# Substitutions in a minibinder against a sigma factor domain protein

The target is the RNA polymerase sigma factor 70 region 4 type 2 domain-containing protein from Ligilactobacillus acidipiscis.

Target sequence: MNSFKENKKFLMQYRITQKKIDELEEELSKLDDQTHVQSQKLTGMPSSESLNDYDTLIVHKTSVQDEINRLSIIARKQFKTVLEVILKLNNKDYRDILELYFLYRLTLDDIALKINMSCRNVERLYSQAVKSCR

Starting binder sequence: QEEEREREAREMRRAIRRARRQIRRQLQNAREQMRDVIRREDAPSEDGGEASEASDREFVRKLRRVRRAFKRVIRELKRAREEQERASR

All structures and effects on binding described here are computed, not measured.

## I to K at position 38, L to V at position 63

Q: How does the binder fare with one substitution in each helix?

A: Predicted binding is essentially unchanged, so the starting design stays. K38 still touches target K80 but brings like charges together, and binder D42 loses its salt bridge to K80. The shorter V63 keeps target F79 and Y104 while losing Y14.

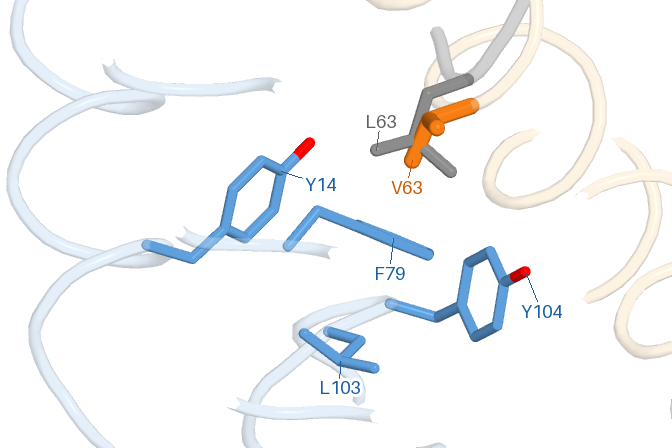
L to V at position 63 near target Y14, F79 and Y104, with the old side chain gray, the new one orange and target residues blue. The close-ups each come from a single predicted structure, whose polar contacts are dashed; only those that persist from model to model count as bonds in the text.

## R to L at position 20, R to K at position 31

Q: What follows from replacing these helix 1 arginines?

A: The variant scores level with the start and is not kept. L20 gives up hydrogen bonds to target L113, K114 and N116. K31 retains the salt bridge to target D96 but not to E99. Binder R24 now bonds to the L113 backbone, possibly compensating.

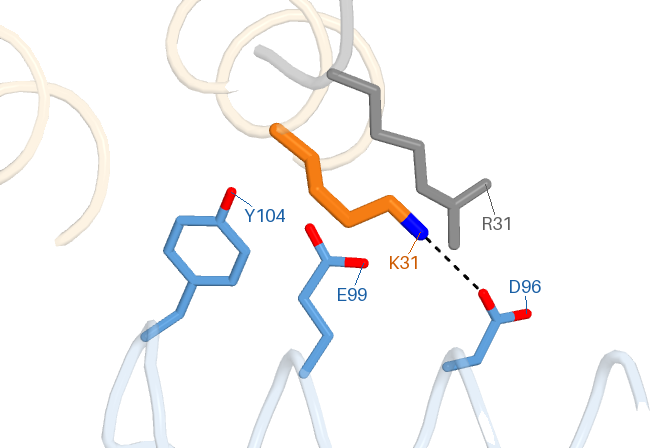
R to K at position 31 near target D96, E99 and Y104, with the old binder overlaid on the new pose.

## F to G at position 70

Q: What does removing this helix 2 ring do?

A: Predicted binding hardly moves, and F70 stays. The ring rests against target Y104, whereas glycine only grazes L106. That aromatic contact appears dispensable in the starting design.

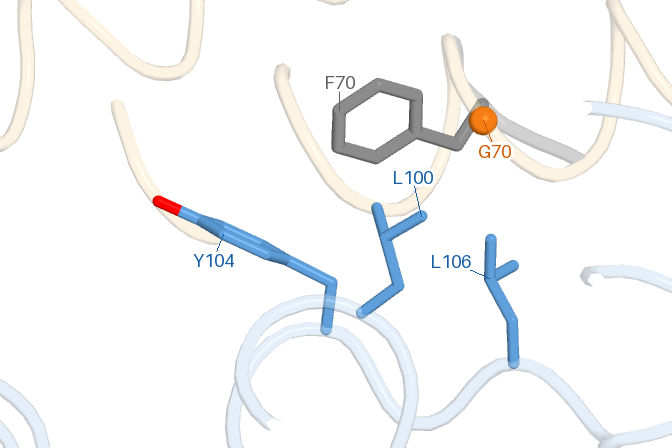
F to G at position 70, with target L100, Y104 and L106.

## D to T at position 56

Q: How does threonine compare with aspartate here in helix 2?

A: The substitution is predicted to improve binding, giving a new best design so far. T56 keeps contact with target S72 and I73 but loses the salt bridge to R76. An uncharged side chain with a methyl group may suit the greasy I73 better. Binder F70 also gains contact with target L100.

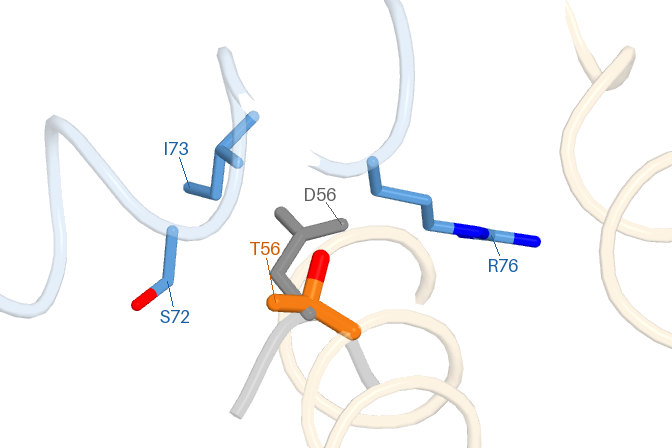
D to T at position 56, with target S72, I73 and R76.

## L to H at position 27

Q: What happens when this helix 1 leucine becomes histidine?

A: The variant is more likely to bind, by the model, and is carried forward. Leucine touches target D96, E99, L100 and Y104; histidine keeps D96 and L100. A compact polar ring plausibly suits this partly acidic patch, although it gains no hydrogen bond at this stage.

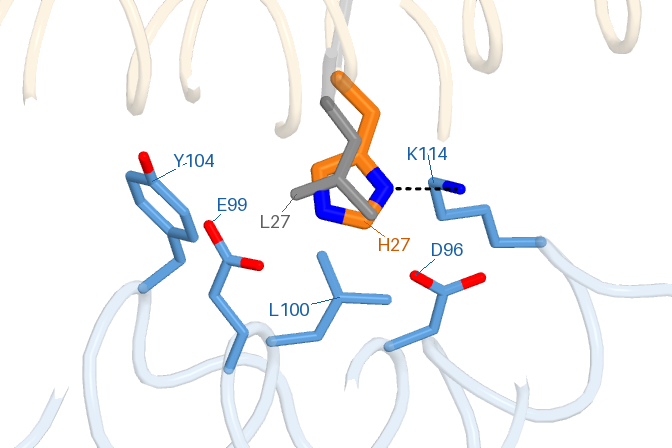
L to H at position 27, with target D96, E99, L100 and Y104.

## L to F at position 63, L to I at position 77

Q: How do these hydrophobic exchanges in helix 2 fare?

A: The pair is computed to be unfavorable and is dropped. F63 adds target Y14 and L103 to its contacts with F79 and Y104, while I77 nearly loses target L113. Either crowding at 63 or poorer packing at 77 could be responsible.

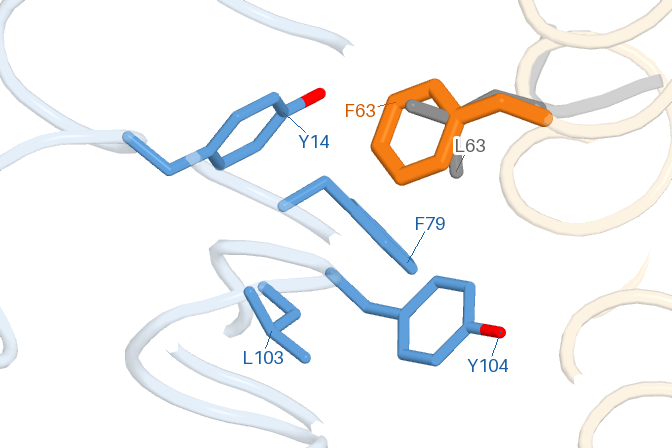
L to F at position 63, with target Y14, F79, L103 and Y104.

## R to E at position 20

Q: What does reversing this helix 1 charge do?

A: Predicted binding is reduced, so R20 stays. Arginine hydrogen-bonds to target N116 and the L113 backbone; glutamate merely brushes N116. The earlier variant with L20 also lost these bonds yet held level, so the negative charge may matter too, perhaps by disfavoring nearby backbone carbonyls.

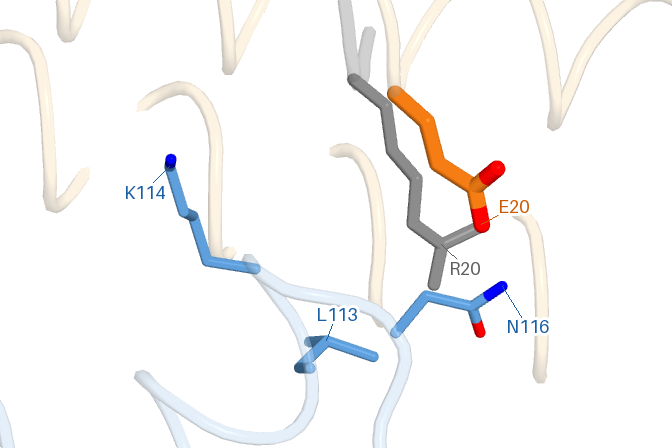
R to E at position 20, with target L113, K114 and N116.

## I to L at position 38

Q: Does side-chain branching matter at this helix 1 site?

A: Predicted binding is about the same, and I38 stays. Both isomers lie against target F79 and K80. A backbone hydrogen bond to target R76 disappears without evident cost.

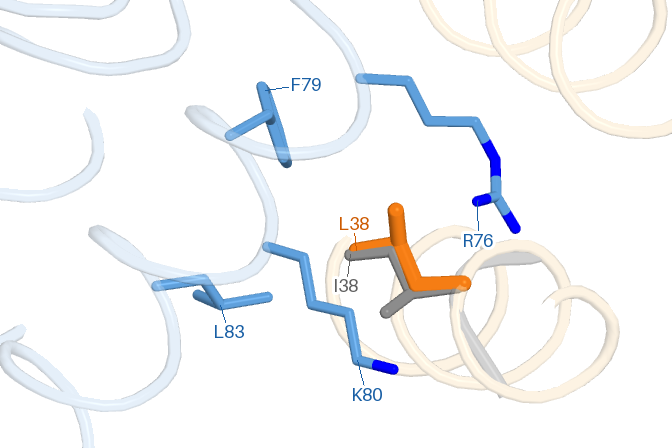
I to L at position 38, with target R76, F79 and K80.

## R to A at position 67

Q: What follows from trimming this helix 2 arginine?

A: The variant scores far below the best design so far and is discarded. R67 sits near the like-charged target R105, so its removal might seem helpful. Alanine scarcely reaches target Y104 or R105, and contacts are lost between binder L63 and target Y104, and binder R35 and target L87. The long side chain may help seat the helix, but the contacts do not fully explain so large a drop.

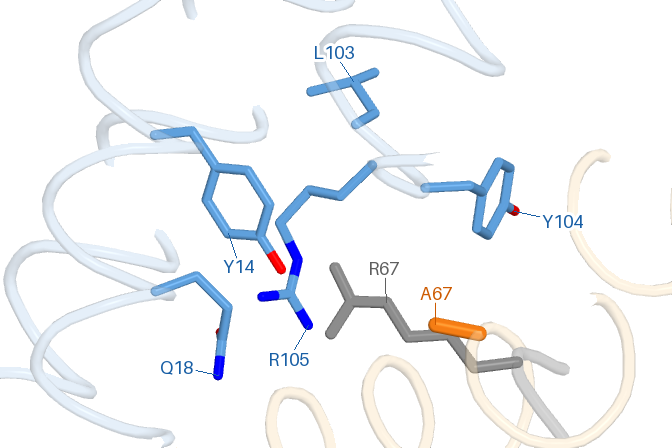
R to A at position 67, with target Y14, Y104 and R105.

## E to P at position 2, R to L at position 35

Q: What do these helix 1 substitutions do together?

A: They are computed to be favorable, and both are kept. Position 2 has no lasting target contact with either residue. R35 touches target L87, while L35 touches both L83 and L87. Matching leucine to this hydrophobic patch is the likelier explanation, though neither substitution is tested alone.

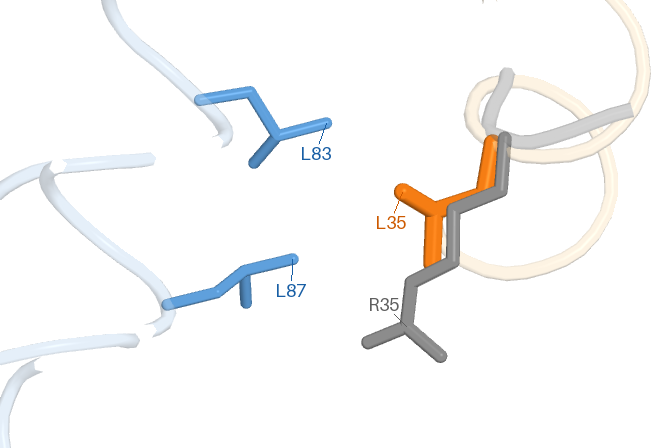
R to L at position 35, with target L83 and L87.

## A to Q at position 30, L to V at position 63

Q: How does valine in helix 2 fare alongside glutamine in helix 1?

A: This variant scores above the best design so far and replaces it. Q30 loses alanine's faint contact with target Y104, and V63 retains only target F79. Meanwhile binder R67 settles against Y104, F59 reaches target A75, and H27 hydrogen-bonds to target K114. The helices may fit more closely, but valine's earlier pairing was neutral, so it cannot take the credit alone.

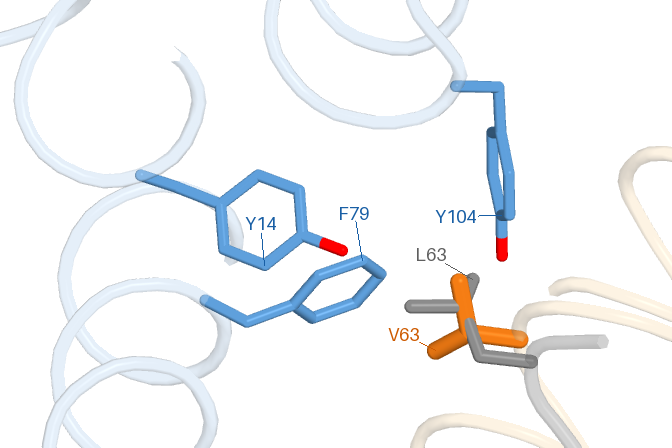
L to V at position 63, with target Y14, F79 and Y104.

## H to R at position 27, V to Y at position 63

Q: What does a larger side chain in each helix do?

A: The pair is predicted to impair binding and is set aside. R27 loses histidine's hydrogen bonds to target E99 and K114, and its contacts with D96 and L100, leaving a positive charge beside K114. Y63 adds target Y14 and Y104 and hydrogen-bonds to R105 and the L103 backbone, but binder R67 loses its packing against Y104. Either substitution could carry the cost.

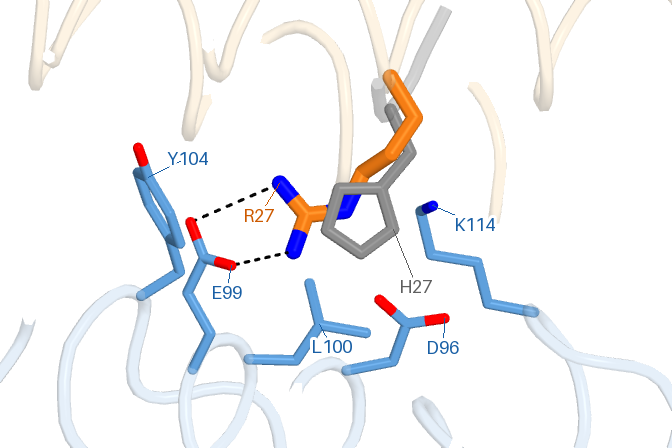
H to R at position 27, with target D96, E99, L100 and K114.

## K to R at position 78

Q: Does the choice of basic residue matter here in helix 2?

A: Predicted binding is effectively unchanged, and K78 stays. Both residues form a salt bridge with target D110 and lean on L113, so either seems adequate.

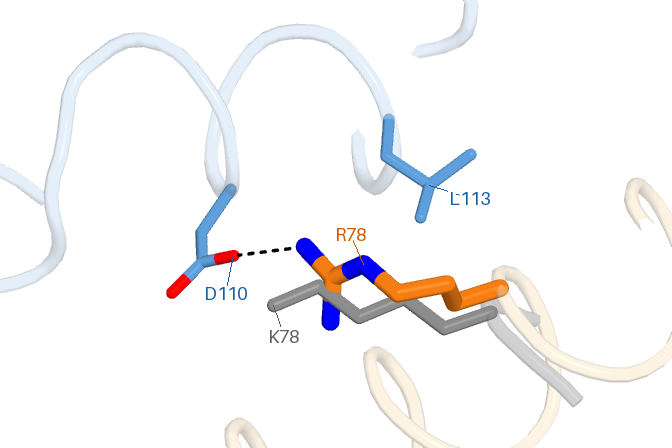
K to R at position 78, with target D110 and L113.

## V to L at position 63, F to I at position 70

Q: How does the binder respond to this helix 2 pair?

A: It is far less likely to bind, by the model, so neither substitution is kept. L63 regains target Y104. I70 keeps Y104 but trades target L100 and K114 for L106, while binder H27 loses its D96 contact and E99 hydrogen bond. The ring may now support that cluster. However, glycine at 70 was tolerated in the starting design, and L63 may share the cost.

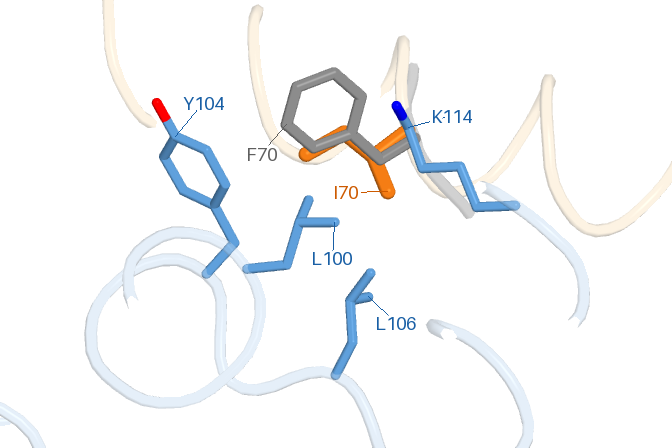
F to I at position 70, with target L100, Y104, L106 and K114.

## D to E at position 42

Q: What does lengthening this helix 1 acid do?

A: The variant scores on a par with the best design so far, and D42 stays. Either acid reaches target K80 to form a salt bridge.

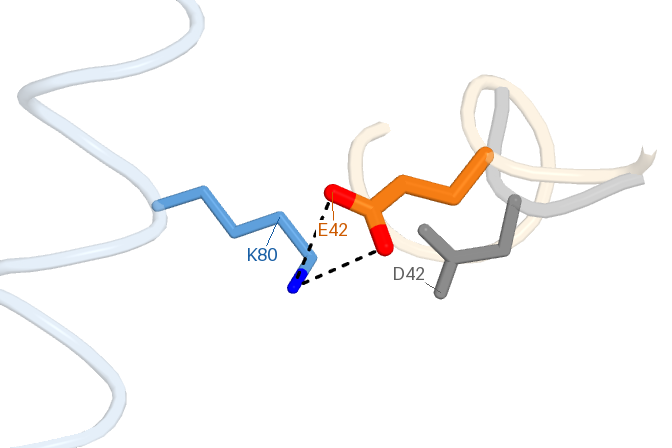
D to E at position 42, with target K80.

## R to Q at position 24

Q: What does neutralizing this helix 1 residue do?

A: No clear effect on binding is predicted, and R24 stays. Neither side chain holds a lasting contact with the target in this design.

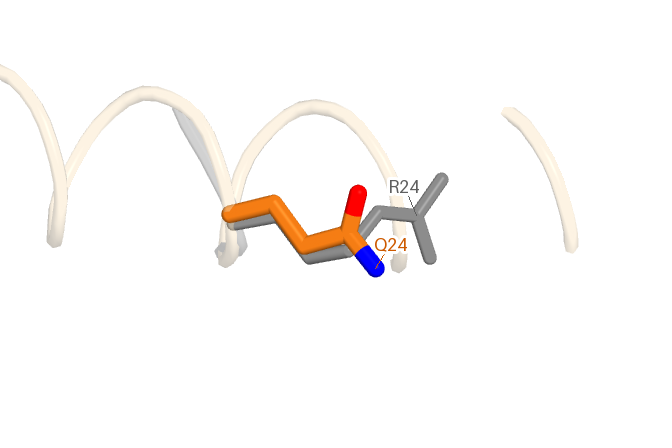
R to Q at position 24, with no target residue near enough to draw.

## R to V at position 81

Q: How does valine compare with arginine late in helix 2?

A: Predicted binding remains much the same, so R81 stays. Both residues only skim target L113. Binder R20 loses its hydrogen bonds to target N116 and the K114 backbone with no apparent penalty.

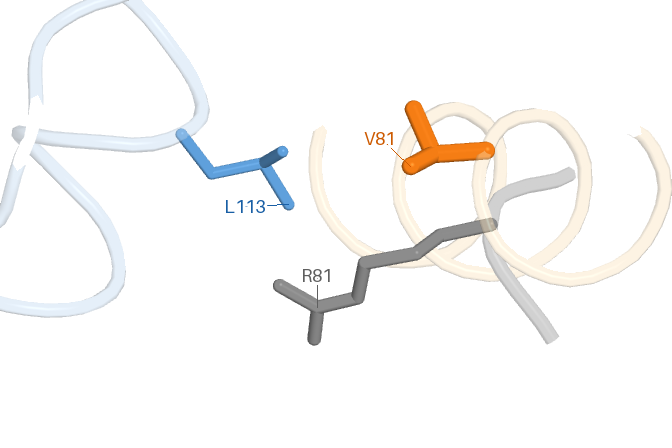
R to V at position 81, with target L113.

## The final design

The best design overall carries E to P at position 2, L to H at 27, A to Q at 30, R to L at 35, D to T at 56 and L to V at 63. Its predicted binding is far better than the start's, and its interface is modelled with confidence.

Final binder sequence: QPEEREREAREMRRAIRRARRQIRRQHQNQREQMLDVIRREDAPSEDGGEASEASTREFVRKVRRVRRAFKRVIRELKRAREEQERASR

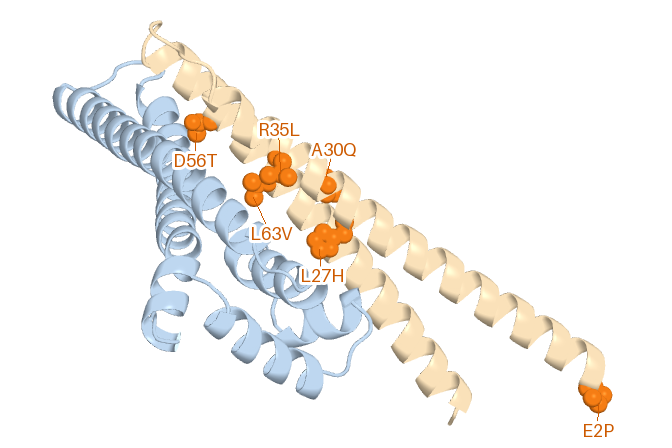
The final complex, with the target pale blue, the binder pale orange and side chains that differ from the start as orange spheres.

## What this target wants from a binder

The predictions favor hydrophobic side chains along the target's greasy surfaces: binder M34, I38, F59 and V63 around target F79, L35 against L83 and L87, V66 and F70 against Y104, and I74 and L77 against L106 and L113 respectively. Uncharged threonine is preferred to aspartate at 56, beside target S72 and I73.

Among polar positions, they favor histidine at 27, between target E99 and K114, and arginine at 20 and especially 67. Complementary charges complete the modelled interface: binder R31 with target D96 and E99, E41 with R76, D42 with K80, R64 with E25, and K78 with D110. Conservative exchanges at 38, 42 and 78 are tolerated, as are the substitutions at peripheral positions 24 and 81.

The predictions argue against alanine at 67 and glutamate at 20. They also disfavor F63 with I77, Y63 with R27, and especially L63 with I70, although those costs belong to the pairs. Extra contacts from a larger residue at 63 are no assurance of better predicted binding.